# Mutating a minibinder against class F sortase

The target is a class F sortase.

Target sequence: MSVPSLGVSARVLGIRAHGGALIPPSNPSLVGWWSEGARPGAAKGSAIITGHTVHTGGGAFDDLEQLRAGDAVTVSTGKGTIRYSVVSVAVYRKGALAKQAARLFDQGVAGRLVLVTCEDWDGSKYLSNAVVIAKPVG

Starting binder sequence: SREELEEFMNYVKAKAITLIGPIDKEELLEIQKFTAKELEERAKKRKGLNDEEFRRYLRELYKAIENGDVEKAKKYFDKVIEKAKRWVRENQ

Backbone model:
Amino acid sequence: MSVPSLGVSARVLGIRAHGGALIPPSNPSLVGWWSEGARPGAAKGSAIITGHTVHTGGGAFDDLEQLRAGDAVTVSTGKGTIRYSVVSVAVYRKGALAKQAARLFDQGVAGRLVLVTCEDWDGSKYLSNAVVIAKPVG
Amino acid sequence: SREELEEFMNYVKAKAITLIGPIDKEELLEIQKFTAKELEERAKKRKGLNDEEFRRYLRELYKAIENGDVEKAKKYFDKVIEKAKRWVRENQ
């Protein structure tokens, strides 16, 4: 996937959730697509891609929260490139994200892309998630 | 109704992901407990979902959470989620 405004170019791997947790690939330069949900480009559902924020650098999604409405995101698939435009960027404390999951990760909405990373390093752990919602463009 | 089944399936799918990123054990267990409580309440309104198997998975999940057994909690959380998905498929 590519996010030109952030200089991101990252390989996407399929990943699964376990026990309610979705963890990006261990290599911080890679991102993970939740393979149990909507595919990028699907007519319905939220395609969820997560990546690392590393407070010392090297994470694919280090600067994800800096995206603005209208910024371009592209996802390459075996069937071609899917182009998206950012609609919203929001930061949620992890407890608040869990309460919003039915809305943010809704698999019944019109097809969209949801990018998620960790945020707000406090010296020992990340307190929040940055969530970017993007819609397909022509 | 079909609309209610579809809404419930979308809810169950979305709740299969409640924490993203590096895991704090206490956060995961607390969020699993919150999610399980929500799903248990919804199951009471769905004829045939709140059967003995579903209640057993919930009991094992709550016991694992109380004991701090993260691996068992993950196992039974997934069993609760999968049971709910099976129920929707069987009632479509």

All structures and outcomes here are computed predictions, and none is measured.

## Candidate 1: L19F

As a result of L19F, predicted affinity decreases. In the binder's loop, Phe19 keeps leucine's backbone hydrogen bonds to target Gly20 and Leu22 and adds packing against target Ala21 and Lys94. However, binder Ile23 loses contact with target Ala21 and Ile23, which may outweigh the gain. The starting design remains the running best.

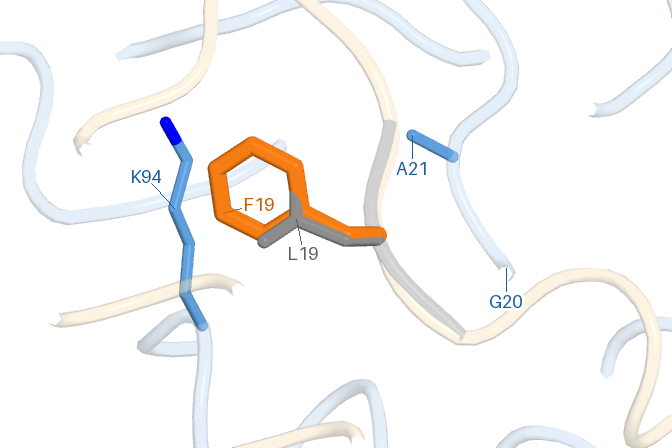
L19F near target Gly20, Ala21 and Lys94, with the old side chain in gray, the new one in orange and target residues in blue. In every panel, a dashed line is a polar contact in that particular model; some don't hold up in repeat predictions, and the text doesn't count them.

## Candidate 2: I17L+I20V

Versus the running best, I17L+I20V is predicted to bind about equally well. Leu17, in the binder's first helix, still touches target Leu22, Trp34 and Phe105 and now reaches Ile48. In the loop, the shorter Val20 keeps target Thr50, Val116 and Asn129 but loses Phe105. These hydrophobic changes may offset each other, and neither is kept.

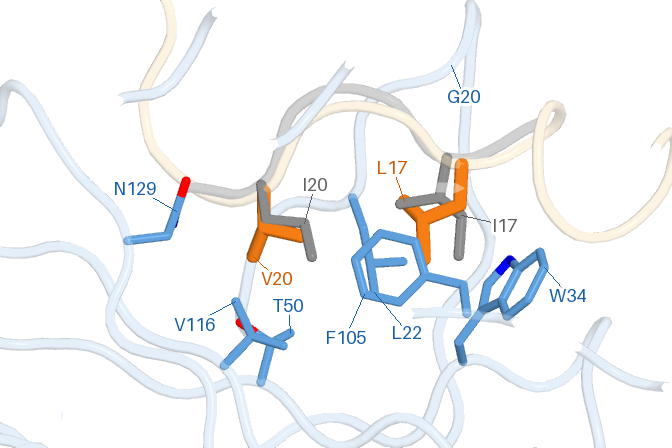
I17L+I20V with target Leu22, Trp34, Thr50, Phe105 and Val116.

## Candidate 3: L19F+G21V

On this prediction, L19F+G21V would make binding weaker. Binder Val21 gains packing against target Ile23 and Pro24 but gives up glycine's backbone hydrogen bond to target Leu22. Binder Phe19 loses its bond to target Gly20. Glycine allows backbone shapes that valine resists, so the loop may pair less well, though L19F is already unfavorable alone. Both are dropped.

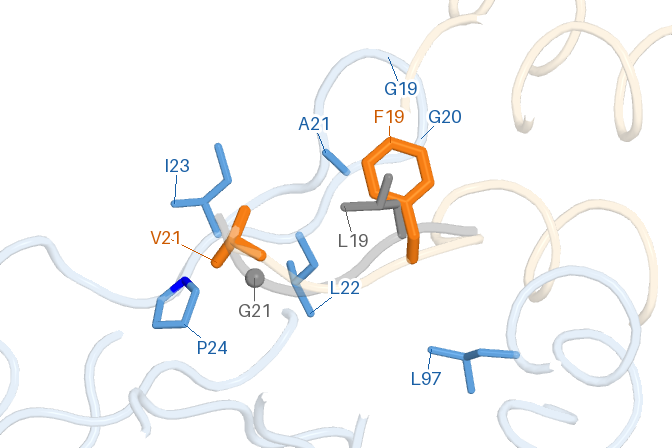
L19F+G21V beside target Gly20, Ala21, Leu22, Ile23 and Pro24.

## Candidate 4: K13L

K13L is expected to leave the binder holding the target about as tightly. On the first helix, Leu13 rests against target Gln107 as lysine does, suggesting that this contact needs no positive charge. A salt bridge appears between binder Lys85 and target Glu36 without evident benefit, and Lys13 stays.

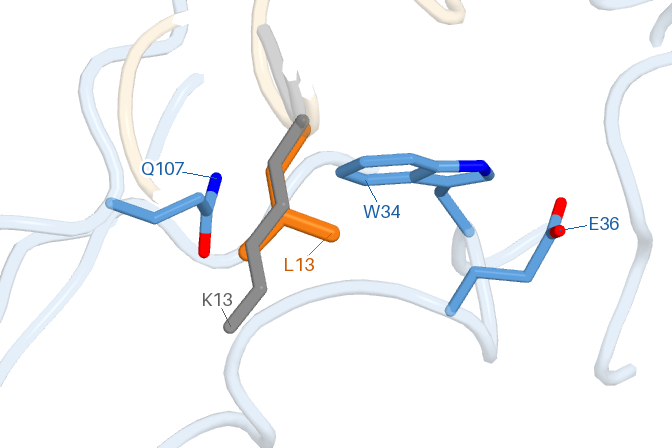
K13L with target Trp34, Glu36 and Gln107.

## Candidate 5: I17V

The prediction for the binder is that I17V makes it bind much as before. Although smaller, Val17 still reaches the hydrophobic patch of target Leu22, Trp34 and Phe105, which may explain the tolerance. Binder Thr18 trades a hydrogen bond to target Gly20 for packing against Ala98. Ile17 is retained.

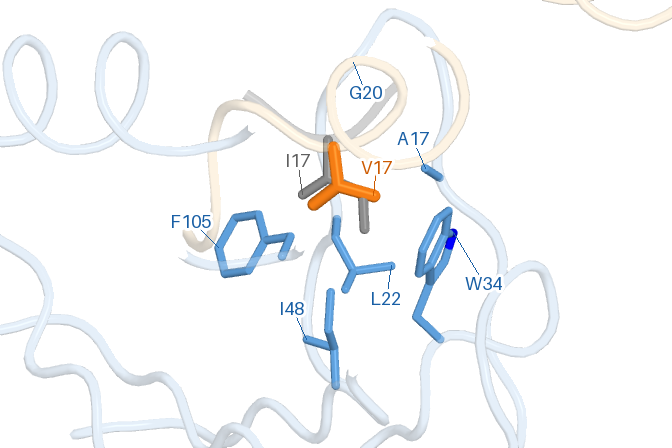
I17V among target Leu22, Trp34, Ile48 and Phe105.

## Candidate 6: L19Y+P22V

For L19Y+P22V, the computed effect on binding is neutral. Both loop positions keep their backbone hydrogen bonds, and binder Tyr19 adds packing against target Gly20 and Ala21. Binder Ile20 exchanges target Thr50, Phe105 and Asn129 for Leu22 and Lys94. Gains and losses plausibly balance, and the pair is not carried forward.

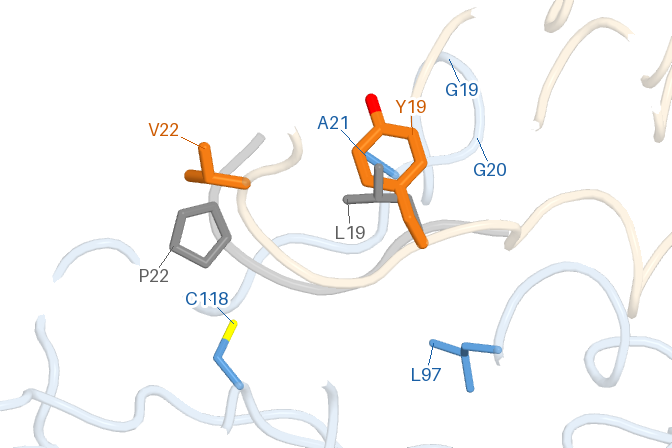
L19Y+P22V near target Gly20, Ala21, Leu97 and Cys118.

## Candidate 7: L28F

With L28F, predicted affinity holds. Leu28, in the binder's second helix, only grazes target Gly19 and Ala21, and so does the larger phenylalanine. The position seems too peripheral for extra hydrophobic surface to pay off, and leucine stays.

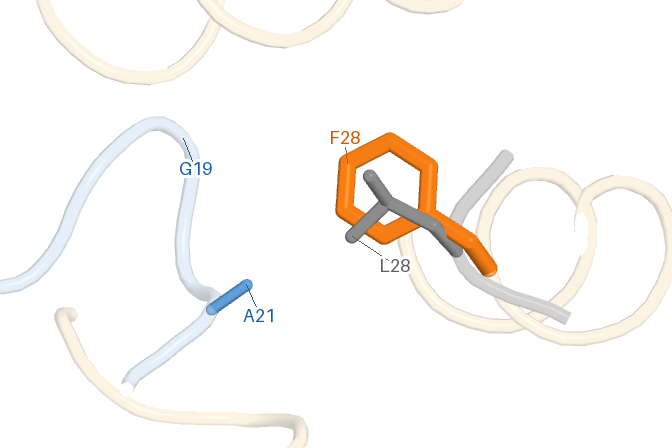
L28F with target Gly19 and Ala21.

## Candidate 8: K63E

Compared with the running best, K63E binds about equally well in the model. Neither lysine nor glutamate at this site in the binder's third helix makes lasting contact with the target, which probably explains why reversing the charge matters so little. The starting design still stands.

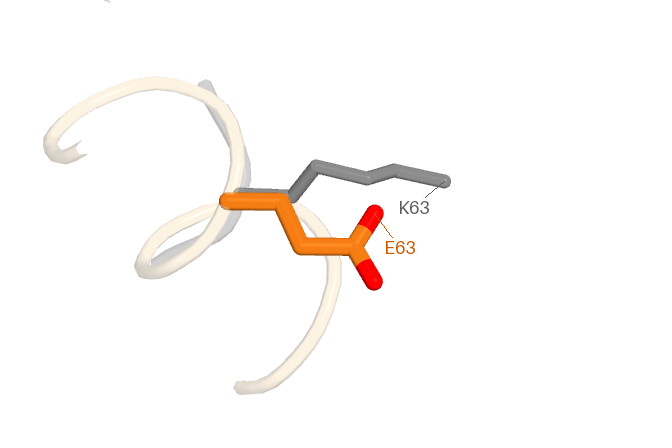
K63E, with no target residue close enough to be drawn.

## Candidate 9: D78L

By this prediction, D78L would weaken binding. Asp78, in the binder's fourth helix, hydrogen bonds to the backbone of target Gly19. Leucine's side chain cannot do so and finds no stable contact instead. Binder Thr18 also loses a hydrogen bond to target Gly20. This target loop appears to favor a polar partner here, and Asp78 stays.

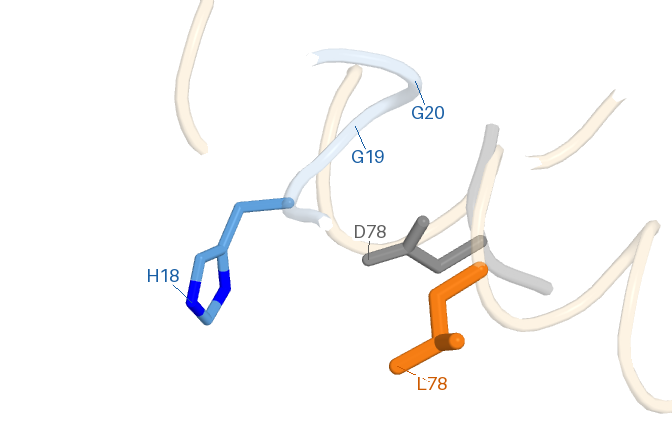
D78L beside target His18, Gly19 and Gly20.

## Candidate 10: I23F

I23F is expected to leave the binder gripping the target more tightly. In the binder's loop, Phe23 lies against target Ala21 and Ile23 just as isoleucine does, but its broad ring may cover them more fully. Neighboring contacts shift too: binder Leu19 gains target Ala21, and binder Ile20 trades target Thr50 for Leu22. This candidate becomes the running best.

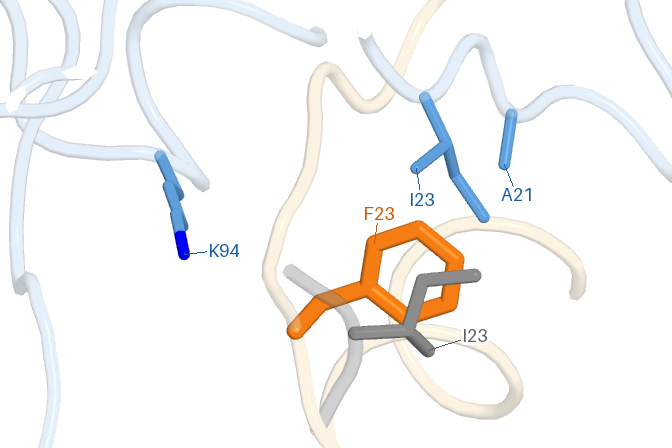
I23F with target Ala21, Ile23 and Lys94.

## Candidate 11: T18I

As modelled, T18I makes the binder engage the target about as well as before. Binder Thr18, at the start of the loop, packs against target Ala98 and Ala101. Isoleucine packs against target Gly20 instead, while preserving the backbone hydrogen bond to it. The threonine hydroxyl seems dispensable, but the mutation is not adopted.

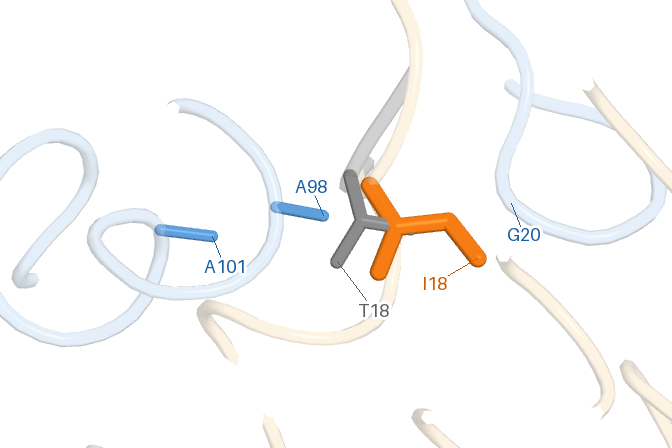
T18I near target Gly20, Ala98 and Ala101.

## Candidate 12: K15Y+T18Y

For K15Y+T18Y, the predicted effect on binding is strongly unfavorable. Lys15, in the binder's first helix, hydrogen bonds to the backbone of target Ala98, whereas Tyr15 makes no persistent contact. Binder Tyr18 keeps threonine's partners. The lost bond, the bulk at position 18 or both could be responsible, and the pair is discarded.

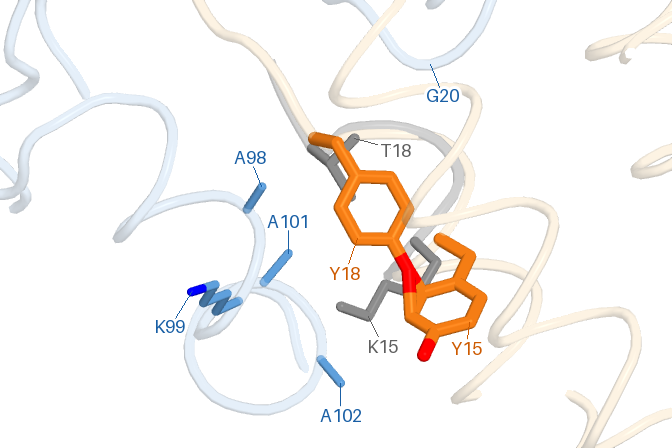
K15Y+T18Y with target Gly20, Ala98, Lys99, Ala101 and Ala102.

## Candidate 13: I20W

As a result of I20W, predicted affinity falls sharply. Binder Ile20 sits against target Leu22, Phe105 and Val116. Tryptophan keeps these and adds target Ile48, Thr50, Leu97 and a backbone hydrogen bond to Asn129. Yet binder Ile17, Thr18 and Leu19 each lose packing, suggesting that the large ring fits only at its neighbors' expense. Ile20 stays.

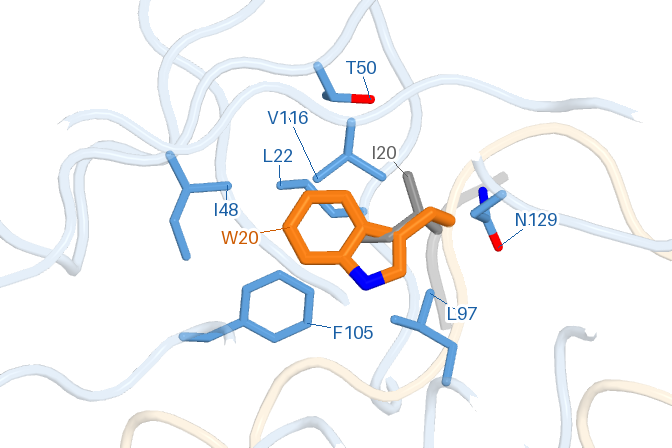
I20W among target Leu22, Ile48, Thr50, Leu97, Phe105 and Val116.

## Candidate 14: Y11R

Versus the running best, Y11R is predicted to bind far worse. Both residues, on the binder's first helix, only brush target Ala102, so direct contacts do not explain the drop. The cost may be indirect: binder Lys15 and Thr18 lose their hold on target Ala98, and binder Pro22 leaves target Tyr126. Tyr11 is retained.

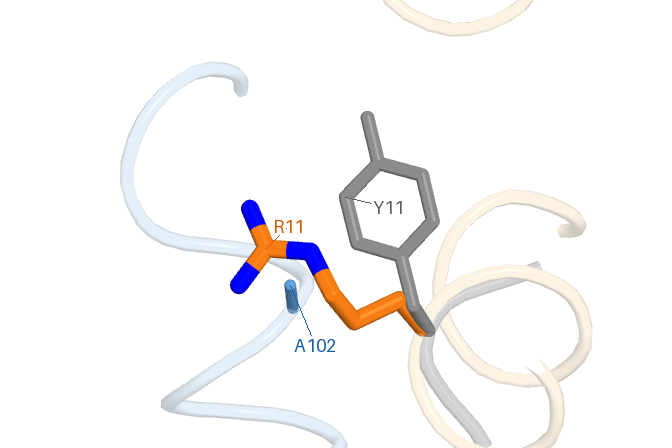
Y11R beside target Ala102.

## Candidate 15: T18A

On this prediction, T18A would make binding stronger. Binder Ala18 gives up target Ala101 but keeps the packing against Ala98 and the backbone bond to Gly20. Binder Ala16 gains a backbone hydrogen bond with target Ala21, and binder Ile17 regains target Leu22. A small side chain may let the backbones settle closer together. T18A joins I23F in the running best.

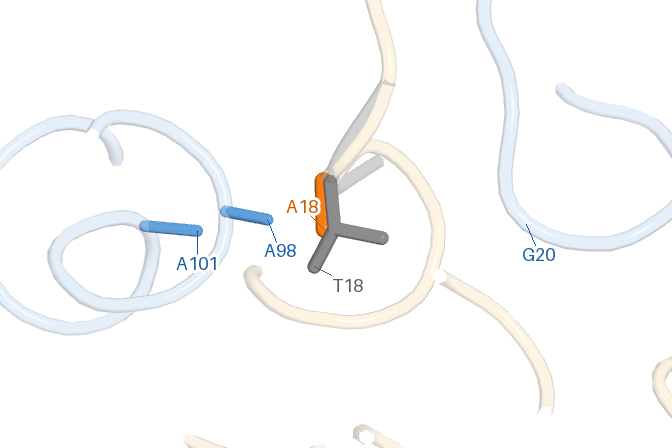
T18A with target Gly20, Ala98 and Ala101.

## Candidate 16: A16S+K74I

A16S+K74I is expected to leave the binder more tightly bound. Binder Ser16 keeps alanine's backbone bond with target Ala21. On the fourth helix, Ile74 retains lysine's contact with target Gly19 and adds His18. A compact nonpolar side chain may suit this loop surface, but the mutations arrive together, so neither can take the credit alone. Both enter the running best.

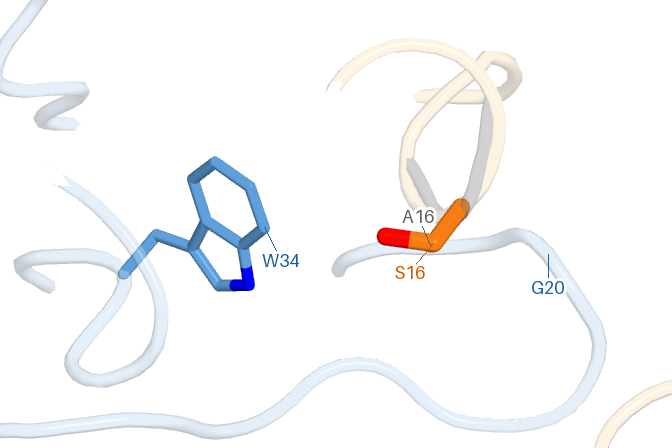
A16S near target Gly20 and Trp34.

## Candidate 17: A18M

The prediction for the binder is that A18M makes it bind much worse. Met18 keeps alanine's contacts with target Gly20 and Ala98. However, binder Ser16 loses its backbone bond with target Ala21, and binder Pro22 comes away from target Cys118 and Tyr126. The long side chain may push the loop out of position. Ala18 stays.

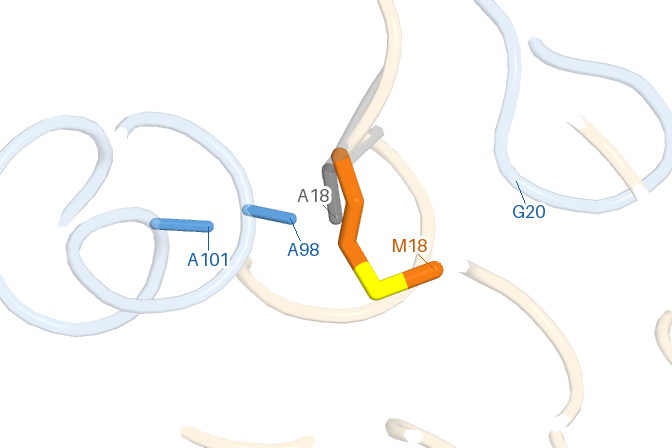
A18M with target Gly20, Ala98 and Ala101.

## Candidate 18: S16K

For S16K, the computed effect on binding is strongly unfavorable. Binder Lys16 packs against target Trp34 and forms a salt bridge with Glu36, but loses the backbone bond with target Ala21. Binder Asn10, Ile17 and Ala18 also shed contacts. The new charge pair apparently cannot repay a disturbed fit, and Ser16 is retained.

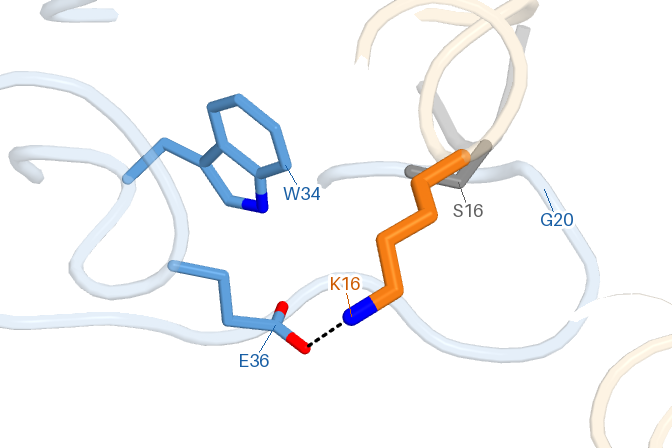
S16K near target Gly20, Trp34 and Glu36.

## Candidate 19: A18T+I74K

With A18T+I74K, which restores the starting residues at both positions, predicted affinity drops steeply. Binder Thr18 loses target Ala98, binder Lys74 loses target His18, and the backbone bond between binder Ser16 and target Ala21 disappears. This fits the earlier benefit of alanine at position 18, although each mutation's share is unknown. Neither is kept.

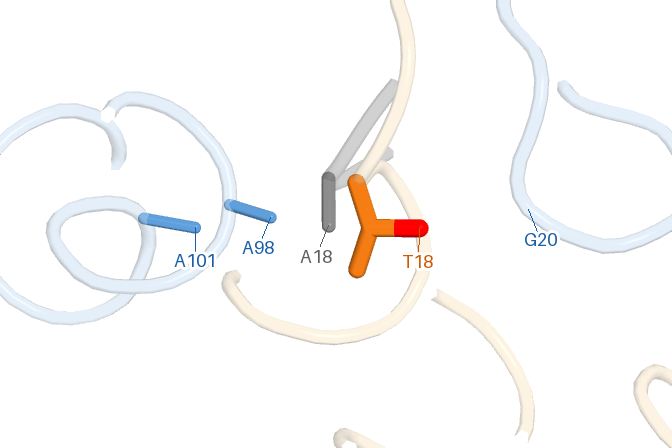
A18T beside target Gly20, Ala98 and Ala101.

## What this target wants from a binder

The overall best is candidate 16, which carries A16S+T18A+I23F+K74I. It is predicted to bind far better than the starting design, with a confidently modelled interface.

Final binder sequence: SREELEEFMNYVKAKSIALIGPFDKEELLEIQKFTAKELEERAKKRKGLNDEEFRRYLRELYKAIENGDVEKAIKYFDKVIEKAKRWVRENQ

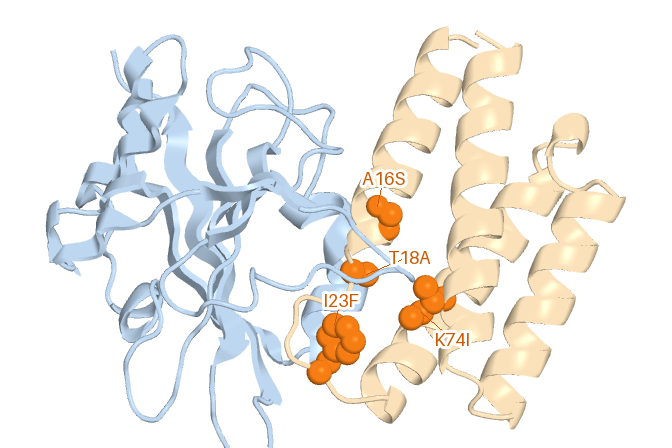
The final complex, with the target in pale blue, the binder in pale orange and side chains that differ from the start as orange spheres.

The predictions favor a binder whose backbone, at positions 16, 18, 19 and 21, pairs with target Gly20, Ala21 and Leu22. They prefer a small residue at 16 and alanine at 18, and nothing tried improves on binder Leu19 or Gly21.

Around this pairing, they favor medium aliphatic side chains at binder positions 17 and 20, facing the hydrophobic surface of target Leu22, Trp34, Phe105 and Val116, and phenylalanine at 23 over target Ala21 and Ile23. The favored design also keeps binder Tyr11, along with Lys15 and Asp78 as hydrogen bond partners for the target backbone. Its Ile74 lies against target His18 and Gly19, with a benefit seen only alongside Ser16.

The predictions argue against giving the binder long side chains at 16 or 18, phenylalanine at 19, tryptophan at 20, arginine at 11 or leucine at 78. Extra contacts at one position are a poor trade when they cost backbone hydrogen bonds or the fit of neighboring residues.